# Designing a minibinder for a Daphnia AP-4 sigma subunit

The target is the AP-4 complex subunit sigma-1/sw-like protein from Daphnia.

Target sequence: MFRFCAISNLNGEVKFSHYFESVLCAVTNLEREVVQECLNTGDKQGVIKRSDCLAVFKREGILCVVIGAVPSANVNIASDLLHCFAFILTNHLKNKTEMQTVHNKEVIHNILTQMVRGSVLETRISHIPALHDFQMQGGSEY

Starting binder: SELEEIRKQATVLPHFFRARLLEQELLERGVSPAEARRIFLERIAELEKLLAGSPKAEAKVKAFFDERRAVAIKFNAEQERRRALNQ

Predicted structure:
Amino acid sequence: MFRFCAISNLNGEVKFSHYFESVLCAVTNLEREVVQECLNTGDKQGVIKRSDCLAVFKREGILCVVIGAVPSANVNIASDLLHCFAFILTNHLKNKTEMQTVHNKEVIHNILTQMVRGSVLETRISHIPALHDFQMQGGSEY
Amino acid sequence: SELEEIRKQATVLPHFFRARLLEQELLERGVSPAEARRIFLERIAELEKLLAGSPKAEAKVKAFFDERRAVAIKFNAEQERRRALNQ
């Protein structure tokens, strides 16, 4: 079960947070601690295993993208969420700046909601809904 | 157009992840790894059809799918080995 997605700058300042479940009072402190641990590794990507959290992270330019899940979560599935999301961010946020992340929060929330929402027992995906929220601004409107 | 190719990429990738979630759910329900993988690959093939006519998006997304597929194959093989040892 996924708990949060955080996007920080390389100084550990969280610029975007998405919670996949009802907000718990301790999640903000956990998020900050996990982001700092990810940055302290010095790695471009990796896995942080804690007693209270399984986290996967990837640096995308000047941003760090972090997915936090329950400790028992499947690391491969968490990694797939992280890499799918990072790929979308790369193609949507051409410059990968803190300003574009803050500017596109609603779009980013919608993407994450669509990725993790609902039943997964679908037998066909030929009716993929358009993610027209990607048509919002982000430097591609000219 | 380049905007259309970007839009197609952003459309199909959430569904790639959901196909991975389905594969994992099938494994948890006792579907064999081979059957769960076959269903996953069928869904990925449908996603790749949506990229037809968008060669830049198709190339990028296909490379991404291939990378994630290889990681999942290795992970599933490790899980199968662990189950066999525990029985």

All structures and binding effects here are computed predictions, not measurements.

## Variant 1

Do glutamate in place of Lys8, arginine in place of Gln9, lysine in place of Glu58 and isoleucine in place of Phe64 help or hurt the binder?

Result: They are predicted to hurt. The binder shifts, and position 9, in its first helix, loses a hydrogen bond to target Asn91. Ile64, in the third helix, still meets target His83, Cys84 and Phe87, while positions 8 and 58 contribute little contact. No single substitution can be blamed.

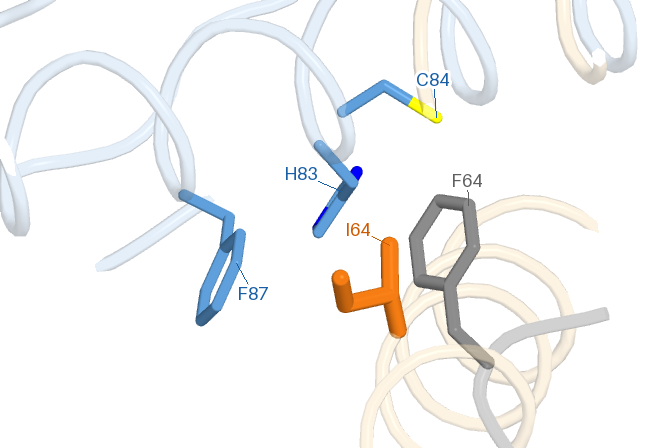
Isoleucine in place of Phe64 beside target His83, Cys84 and Phe87, with old side chains gray, new ones orange and target residues blue in the close-ups. Dashes in these pictures mark polar contacts in a single prediction; only those that persist from model to model count as bonds in the text.

## Variant 2

With isoleucine in place of Phe17, glutamine in place of Arg20, methionine in place of Leu47 and arginine in place of Leu50, is binding better or worse?

Result: Far worse in the prediction, with no reliable placement on the target. In the parent sequence, Phe17 nestles among target Phe2, Ile77, Asp80, Leu81 and Met115, Arg20 forms a salt bridge with target Asp80, and both second-helix leucines cover target Ile128. Disturbing these together is probably too much.

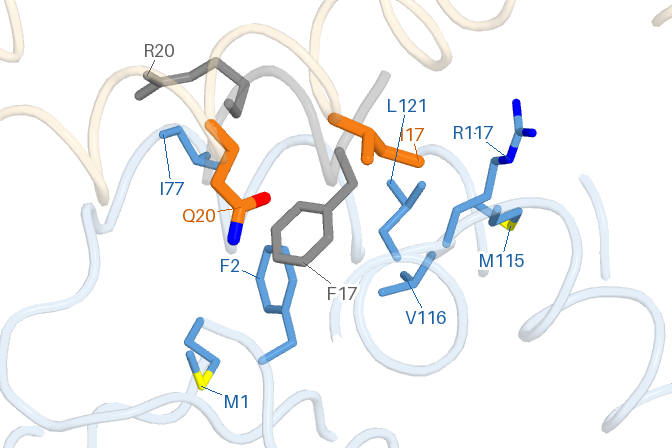
Isoleucine in place of Phe17 and glutamine in place of Arg20, with target Phe2, Ile77 and Met115.

## Variant 3

How would you characterise arginine in place of Glu46?

Result: Unfavourable, as modelled binding suffers. This second-helix position only grazes target Ile125 as glutamate and makes no lasting contact as arginine. Elsewhere, binder Phe16 leaves target Cys84. The charge reversal may matter, but the contacts do not explain how.

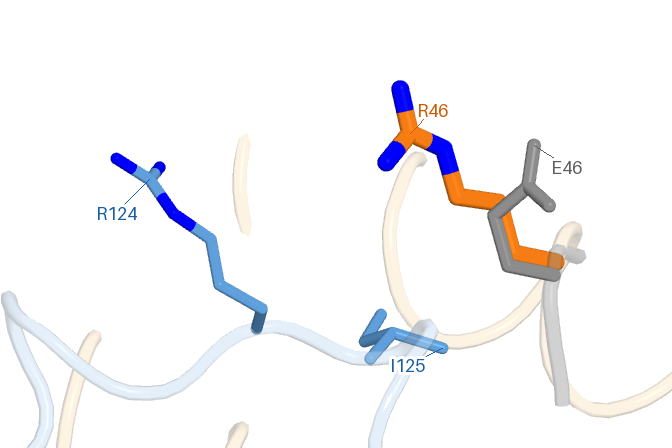
Arginine in place of Glu46, with target Arg124 and Ile125.

## Variant 4

Is arginine in place of Gln24, with phenylalanine in place of Lys60, better, worse or a tie?

Result: Worse, by prediction. Position 24 stays against target Ile77, and the new third-helix ring reaches target Cys84 and Phe87. However, the binder moves, separating its Phe16 from target Cys84 and its Phe64 from target His83. The added ring may compete with existing packing.

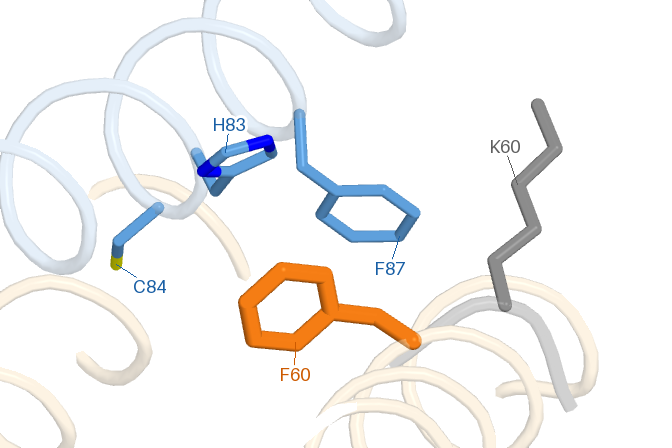
Phenylalanine in place of Lys60 near target His83, Cys84 and Phe87, with the old binder overlaid on the new pose.

## Variant 5

Does isoleucine in place of Pro14 gain or lose affinity?

Result: It gains a great deal of predicted affinity and becomes the parent sequence. Proline touches target Ile88 and Met115, whereas isoleucine reaches target Gln114, Met115 and Ile128. Binder Leu13 and Phe17 also settle onto target Cys84. Isoleucine probably fills this greasy surface better, and it supplies the backbone hydrogen-bond donor that proline denies the first helix.

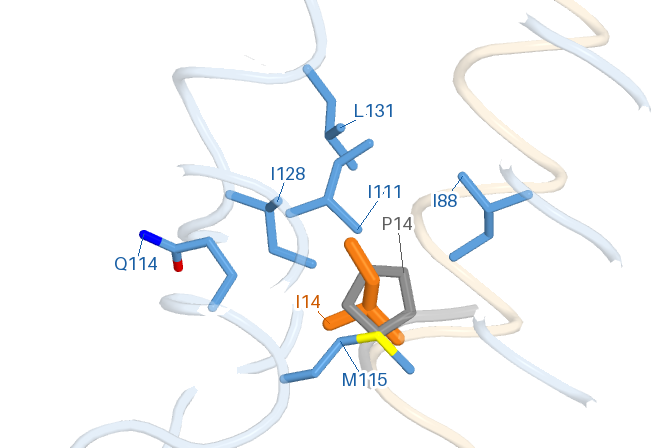
Isoleucine in place of Pro14, with target Ile88, Gln114, Met115 and Ile128.

## Variant 6

Do methionine in place of Gln9, proline in place of Ile14, glutamate in place of His15 and isoleucine in place of Ser54 help or hurt?

Result: They hurt predicted binding severely. The binder shifts and the packing gained with Ile14 disappears. Met9 cannot keep the hydrogen bond to target Asn91, Glu15 leaves target Ile125 and Ile128, and loop position 54 remains out of contact. Proline is a likely contributor, given variant 5.

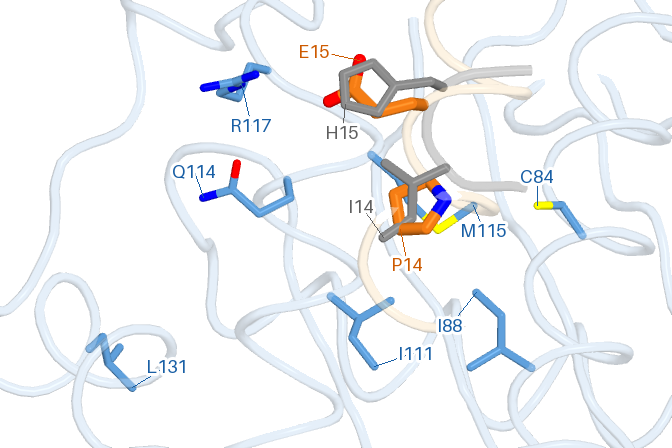
Proline in place of Ile14 and glutamate in place of His15, with target Ile88, Met115 and Arg117.

## Variant 7

Is binding better or worse with methionine in place of Ile14, tyrosine in place of Arg20, lysine in place of Arg68 and histidine in place of Phe75?

Result: Far worse as computed, and no convincing complex emerges. The substitutions remove both arginines that pair with target Asp80 and alter the side chains resting on target Met115 and Asn76. Weaker charge pairing is one plausible cause.

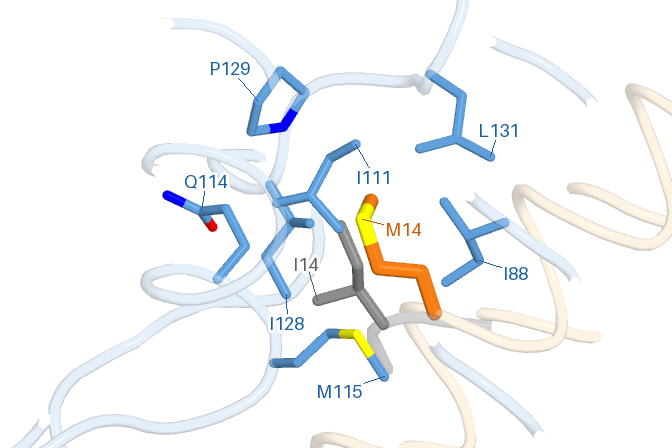
Methionine in place of Ile14, with target Gln114, Met115 and Ile128.

## Variant 8

What is the effect of threonine in place of Leu13 and arginine in place of Phe75?

Result: Favourable. Predicted binding improves, and this becomes the parent sequence. Thr13 keeps leucine's contacts with target Cys84, Phe87 and Ile88. In the third helix, Phe75 merely leans on target Asn76, but arginine hydrogen-bonds to its side chain and backbone and forms a salt bridge with target Asp80. That polar match looks helpful, although neither substitution is tried alone.

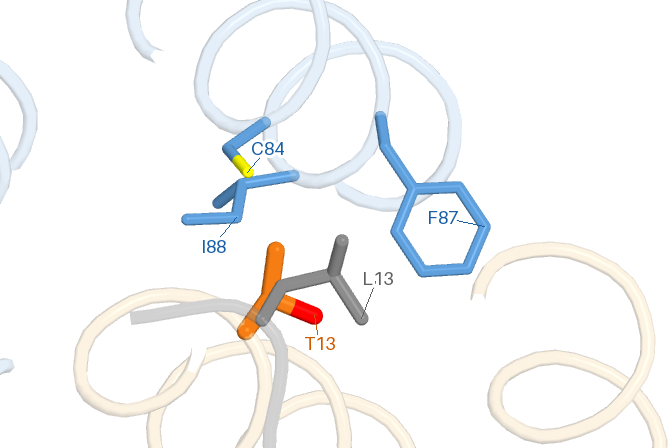
Threonine in place of Leu13, with target Cys84, Phe87 and Ile88.

## Variant 9

Would you tag asparagine in place of Ile6 as better, worse or a tie?

Result: A predicted tie, so the parent sequence stays. Both side chains, early in the first helix, only brush target Asn91, and asparagine also skims target His92. Such a peripheral position apparently tolerates a polar group.

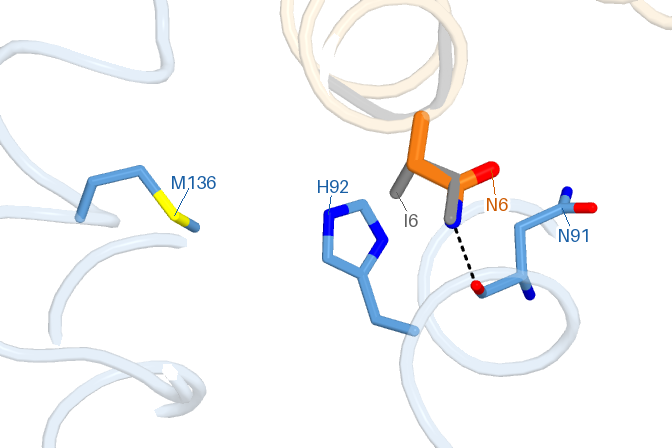
Asparagine in place of Ile6, with target Asn91 and His92.

## Variant 10

Is affinity gained or lost with isoleucine in place of Phe64 on its own?

Result: Predicted affinity is lost. Isoleucine retains target Cys84 and Phe87 but no longer reaches His83. A broad ring seems to span this stretch of target helix better than a compact branched chain, which may also partly explain variant 1.

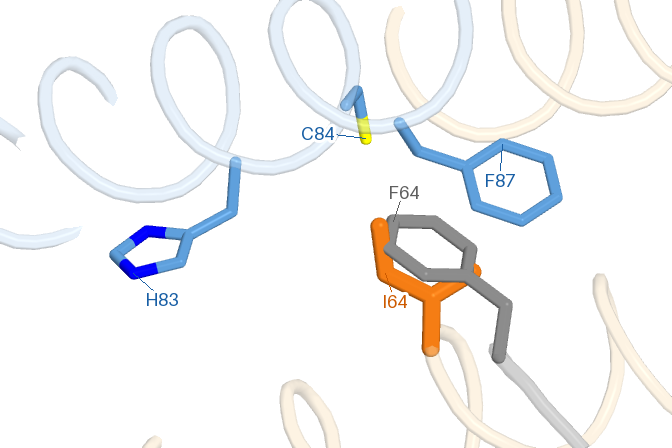
Isoleucine in place of Phe64, with target His83, Cys84 and Phe87.

## Variant 11

Does leucine in place of Ile6 help or hurt?

Result: Neither, in the prediction. Leucine sits more closely against target Asn91 and His92, while binder Ala10 loses target Ile88. Closer contact at this edge brings no evident benefit, and Ile6 stays.

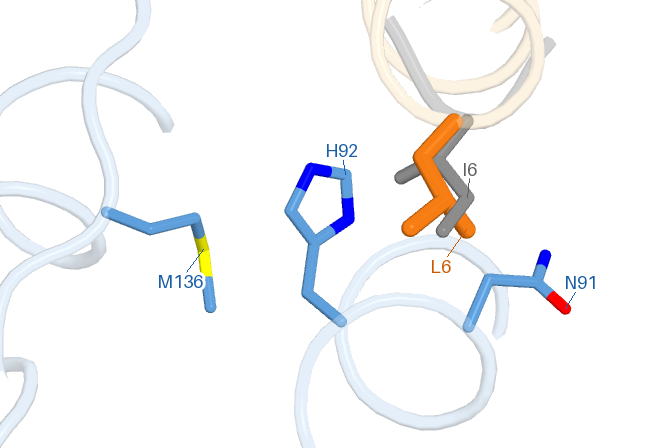
Leucine in place of Ile6, with target Asn91 and His92.

## Variant 12

Do histidine in place of Phe17, methionine in place of Arg20, methionine in place of Lys60 and asparagine in place of Arg75 leave binding better or worse?

Result: Far worse by prediction, with no dependable binding arrangement. A polar ring replaces the phenylalanine in a largely hydrophobic pocket. The side chains that bond to target Asp80 from positions 20 and 75, and to target Asn91 from position 60, are gone too. Their separate costs are unknown.

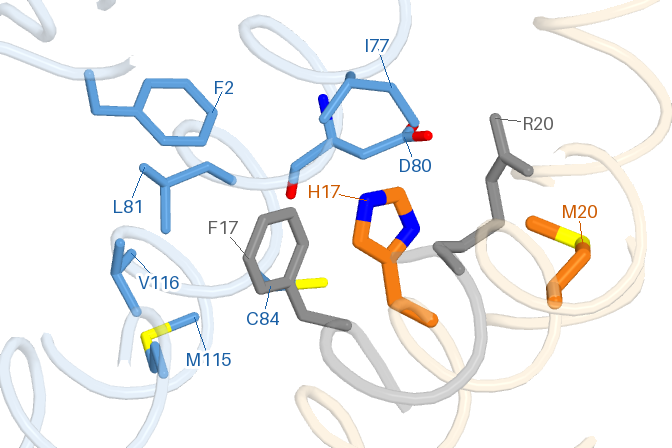
Histidine in place of Phe17 and methionine in place of Arg20, overlaid on the earlier design's pose near target Asp80, Leu81 and Met115.

## Variant 13

How do isoleucine in place of His15 and tyrosine in place of Glu25 affect binding?

Result: They are neutral in the model and are not kept. The binder repositions, with position 15 trading target Ile128 for Ile125 and Tyr25 settling on target Val120. Binder Ile14 loses target Phe134, and Leu22 loses target Val120, so gains and losses may cancel.

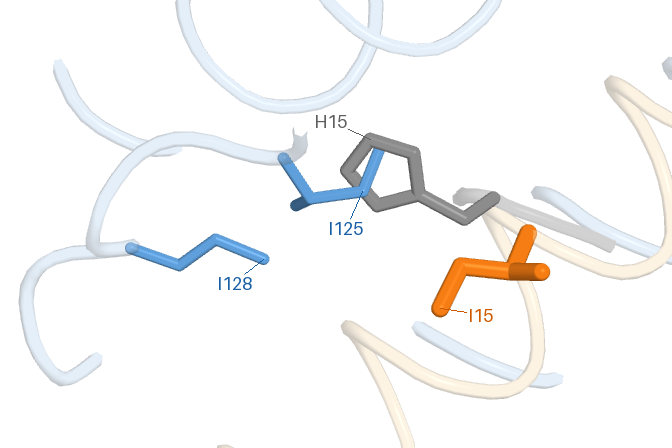
Isoleucine in place of His15, with target Ile125 and Ile128.

## Variant 14

Are alanine in place of Thr11, phenylalanine in place of Ile14, methionine in place of Phe17 and tryptophan in place of Val61 better, worse or a tie?

Result: Much worse, as predicted binding goes. In a shifted complex, Ala11 loses target Leu131, Phe14 loses target Ile111 and Phe134, and Met17 loses target Phe2, Ile77 and Met115. Trp61, like valine, meets target Phe87. All four replacements are hydrophobic, suggesting that shape matters as well as greasiness.

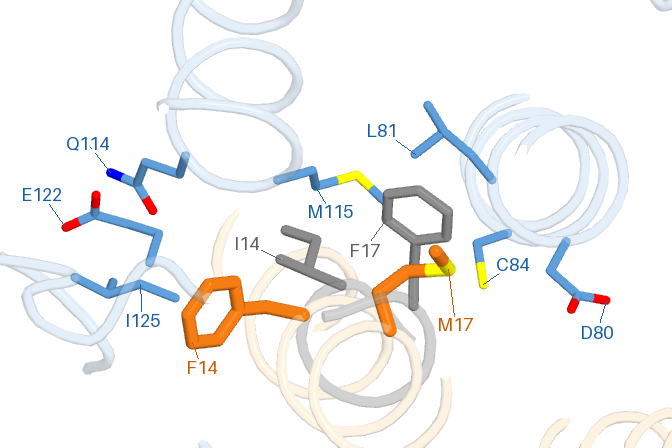
Methionine in place of Phe17 and phenylalanine in place of Ile14, with target Leu81, Cys84, Gln114 and Met115.

## Variant 15

Does valine in place of Leu21 lose or gain affinity?

Result: Neither gain nor loss is predicted, and the parent sequence stands. Both first-helix side chains rest on target Val120, so the smaller one appears sufficient.

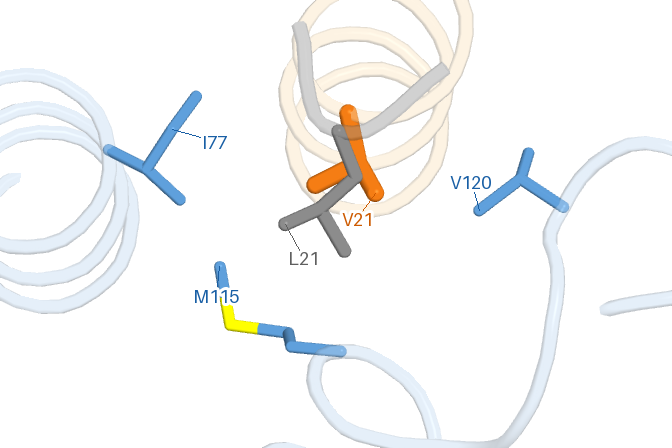
Valine in place of Leu21, with target Ile77, Met115 and Val120.

## Variant 16

Do isoleucine in place of Gln9 and isoleucine in place of Gln24 help or hurt?

Result: Neither, as computed, so the pair is set aside. The binder shifts and gives up the glutamines' hydrogen bonds to target Phe87, Asn91 and Asn74. Ile9 lies against target Phe87 and Asn91, and Ile24 against target Ile77. Nonpolar packing may compensate for the missing bonds.

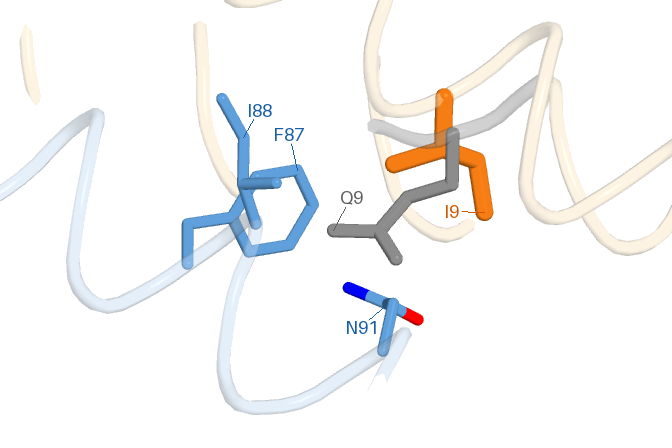
Isoleucine in place of Gln9, with target Phe87, Ile88 and Asn91.

## Variant 17

Is binding better or worse with isoleucine in place of Gln9, tyrosine in place of Phe16, valine in place of Leu21 and alanine in place of Leu85?

Result: Better in the prediction, and this becomes the parent sequence. Ile9 again swaps hydrogen bonds for packing, Tyr16 keeps target Cys84, and Val21 keeps target Val120. Position 85 has no lasting contact either way. Binder Arg20 adds close contact with target Asp80, but the contacts do not reveal which substitution helps.

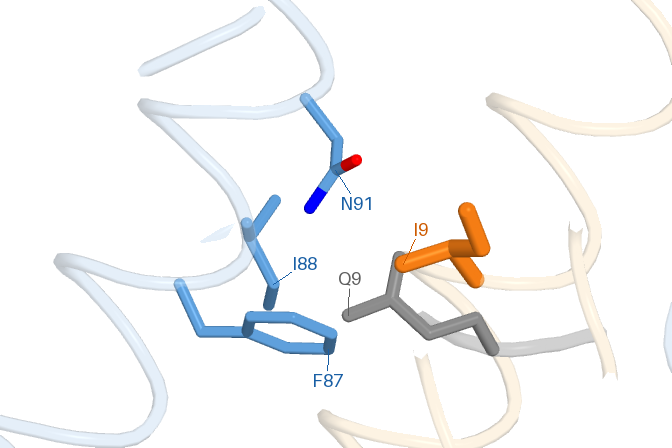
Isoleucine in place of Gln9, beside target Phe87, Ile88 and Asn91.

## Variant 18

How would you characterise alanine in place of Ile6, glutamine in place of Ala10, valine in place of Ile14 and glutamine in place of Arg43?

Result: Neutral for predicted binding, so none is carried forward. Ala6 still meets target His92, and Gln10 hydrogen-bonds to target His92 and Gln114. Val14 keeps target Gln114 and Met115 but loses Phe134, while Gln43 leaves target Ile125. The new bonds may offset the reduced packing.

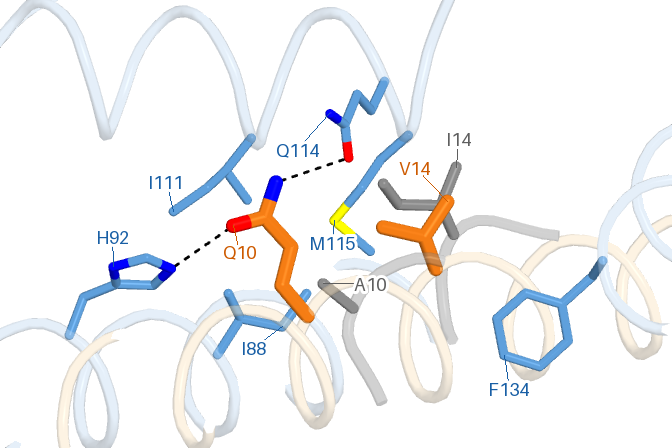
Valine in place of Ile14 and glutamine in place of Ala10, with target His92, Gln114, Met115 and Phe134.

## What this target wants

The best design is variant 17, which also carries the substitutions from variants 5 and 8. It is predicted to bind far better than the start, with a confidently modelled interface.

Final binder: SELEEIRKIATVTIHYFRARVLEQELLERGVSPAEARRIFLERIAELEKLLAGSPKAEAKVKAFFDERRAVAIKRNAEQERRRAANQ

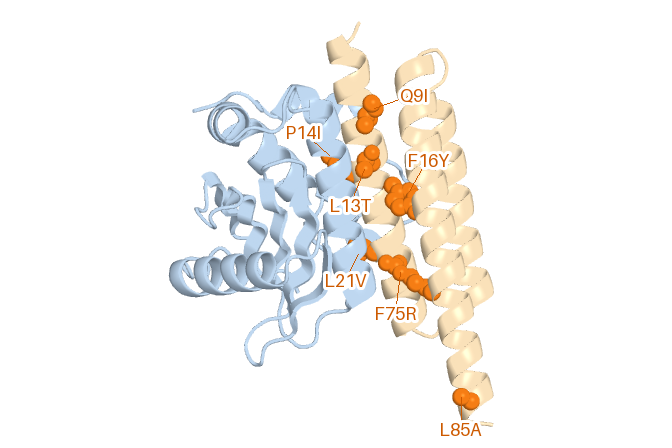
The final complex, with the target pale blue, the binder pale orange and side chains that differ from the start as orange spheres.

The predictions favor a first helix built around a branched hydrophobic residue at position 14, against target Gln114, Met115 and Phe134. Isoleucine gives the clearest gain, and valine is tolerated in combination. They also favor phenylalanine at 17, in the pocket lined by target Phe2, Ile77, Leu81 and Met115, and at 64, across target His83, Cys84 and Phe87.

Around target Asp80 and Asn76, the favored designs carry arginines at binder positions 20, 68 and 75. The evidence for these, as for Phe17, comes only from combined substitutions. Position 6 is permissive, and leucine or valine serves at 21.

The predictions argue against proline at 14, isoleucine at 64, arginine at 46, and combinations that disturb the Phe17 pocket or strip the arginines from target Asp80. Extra contacts alone do not reliably improve predicted binding.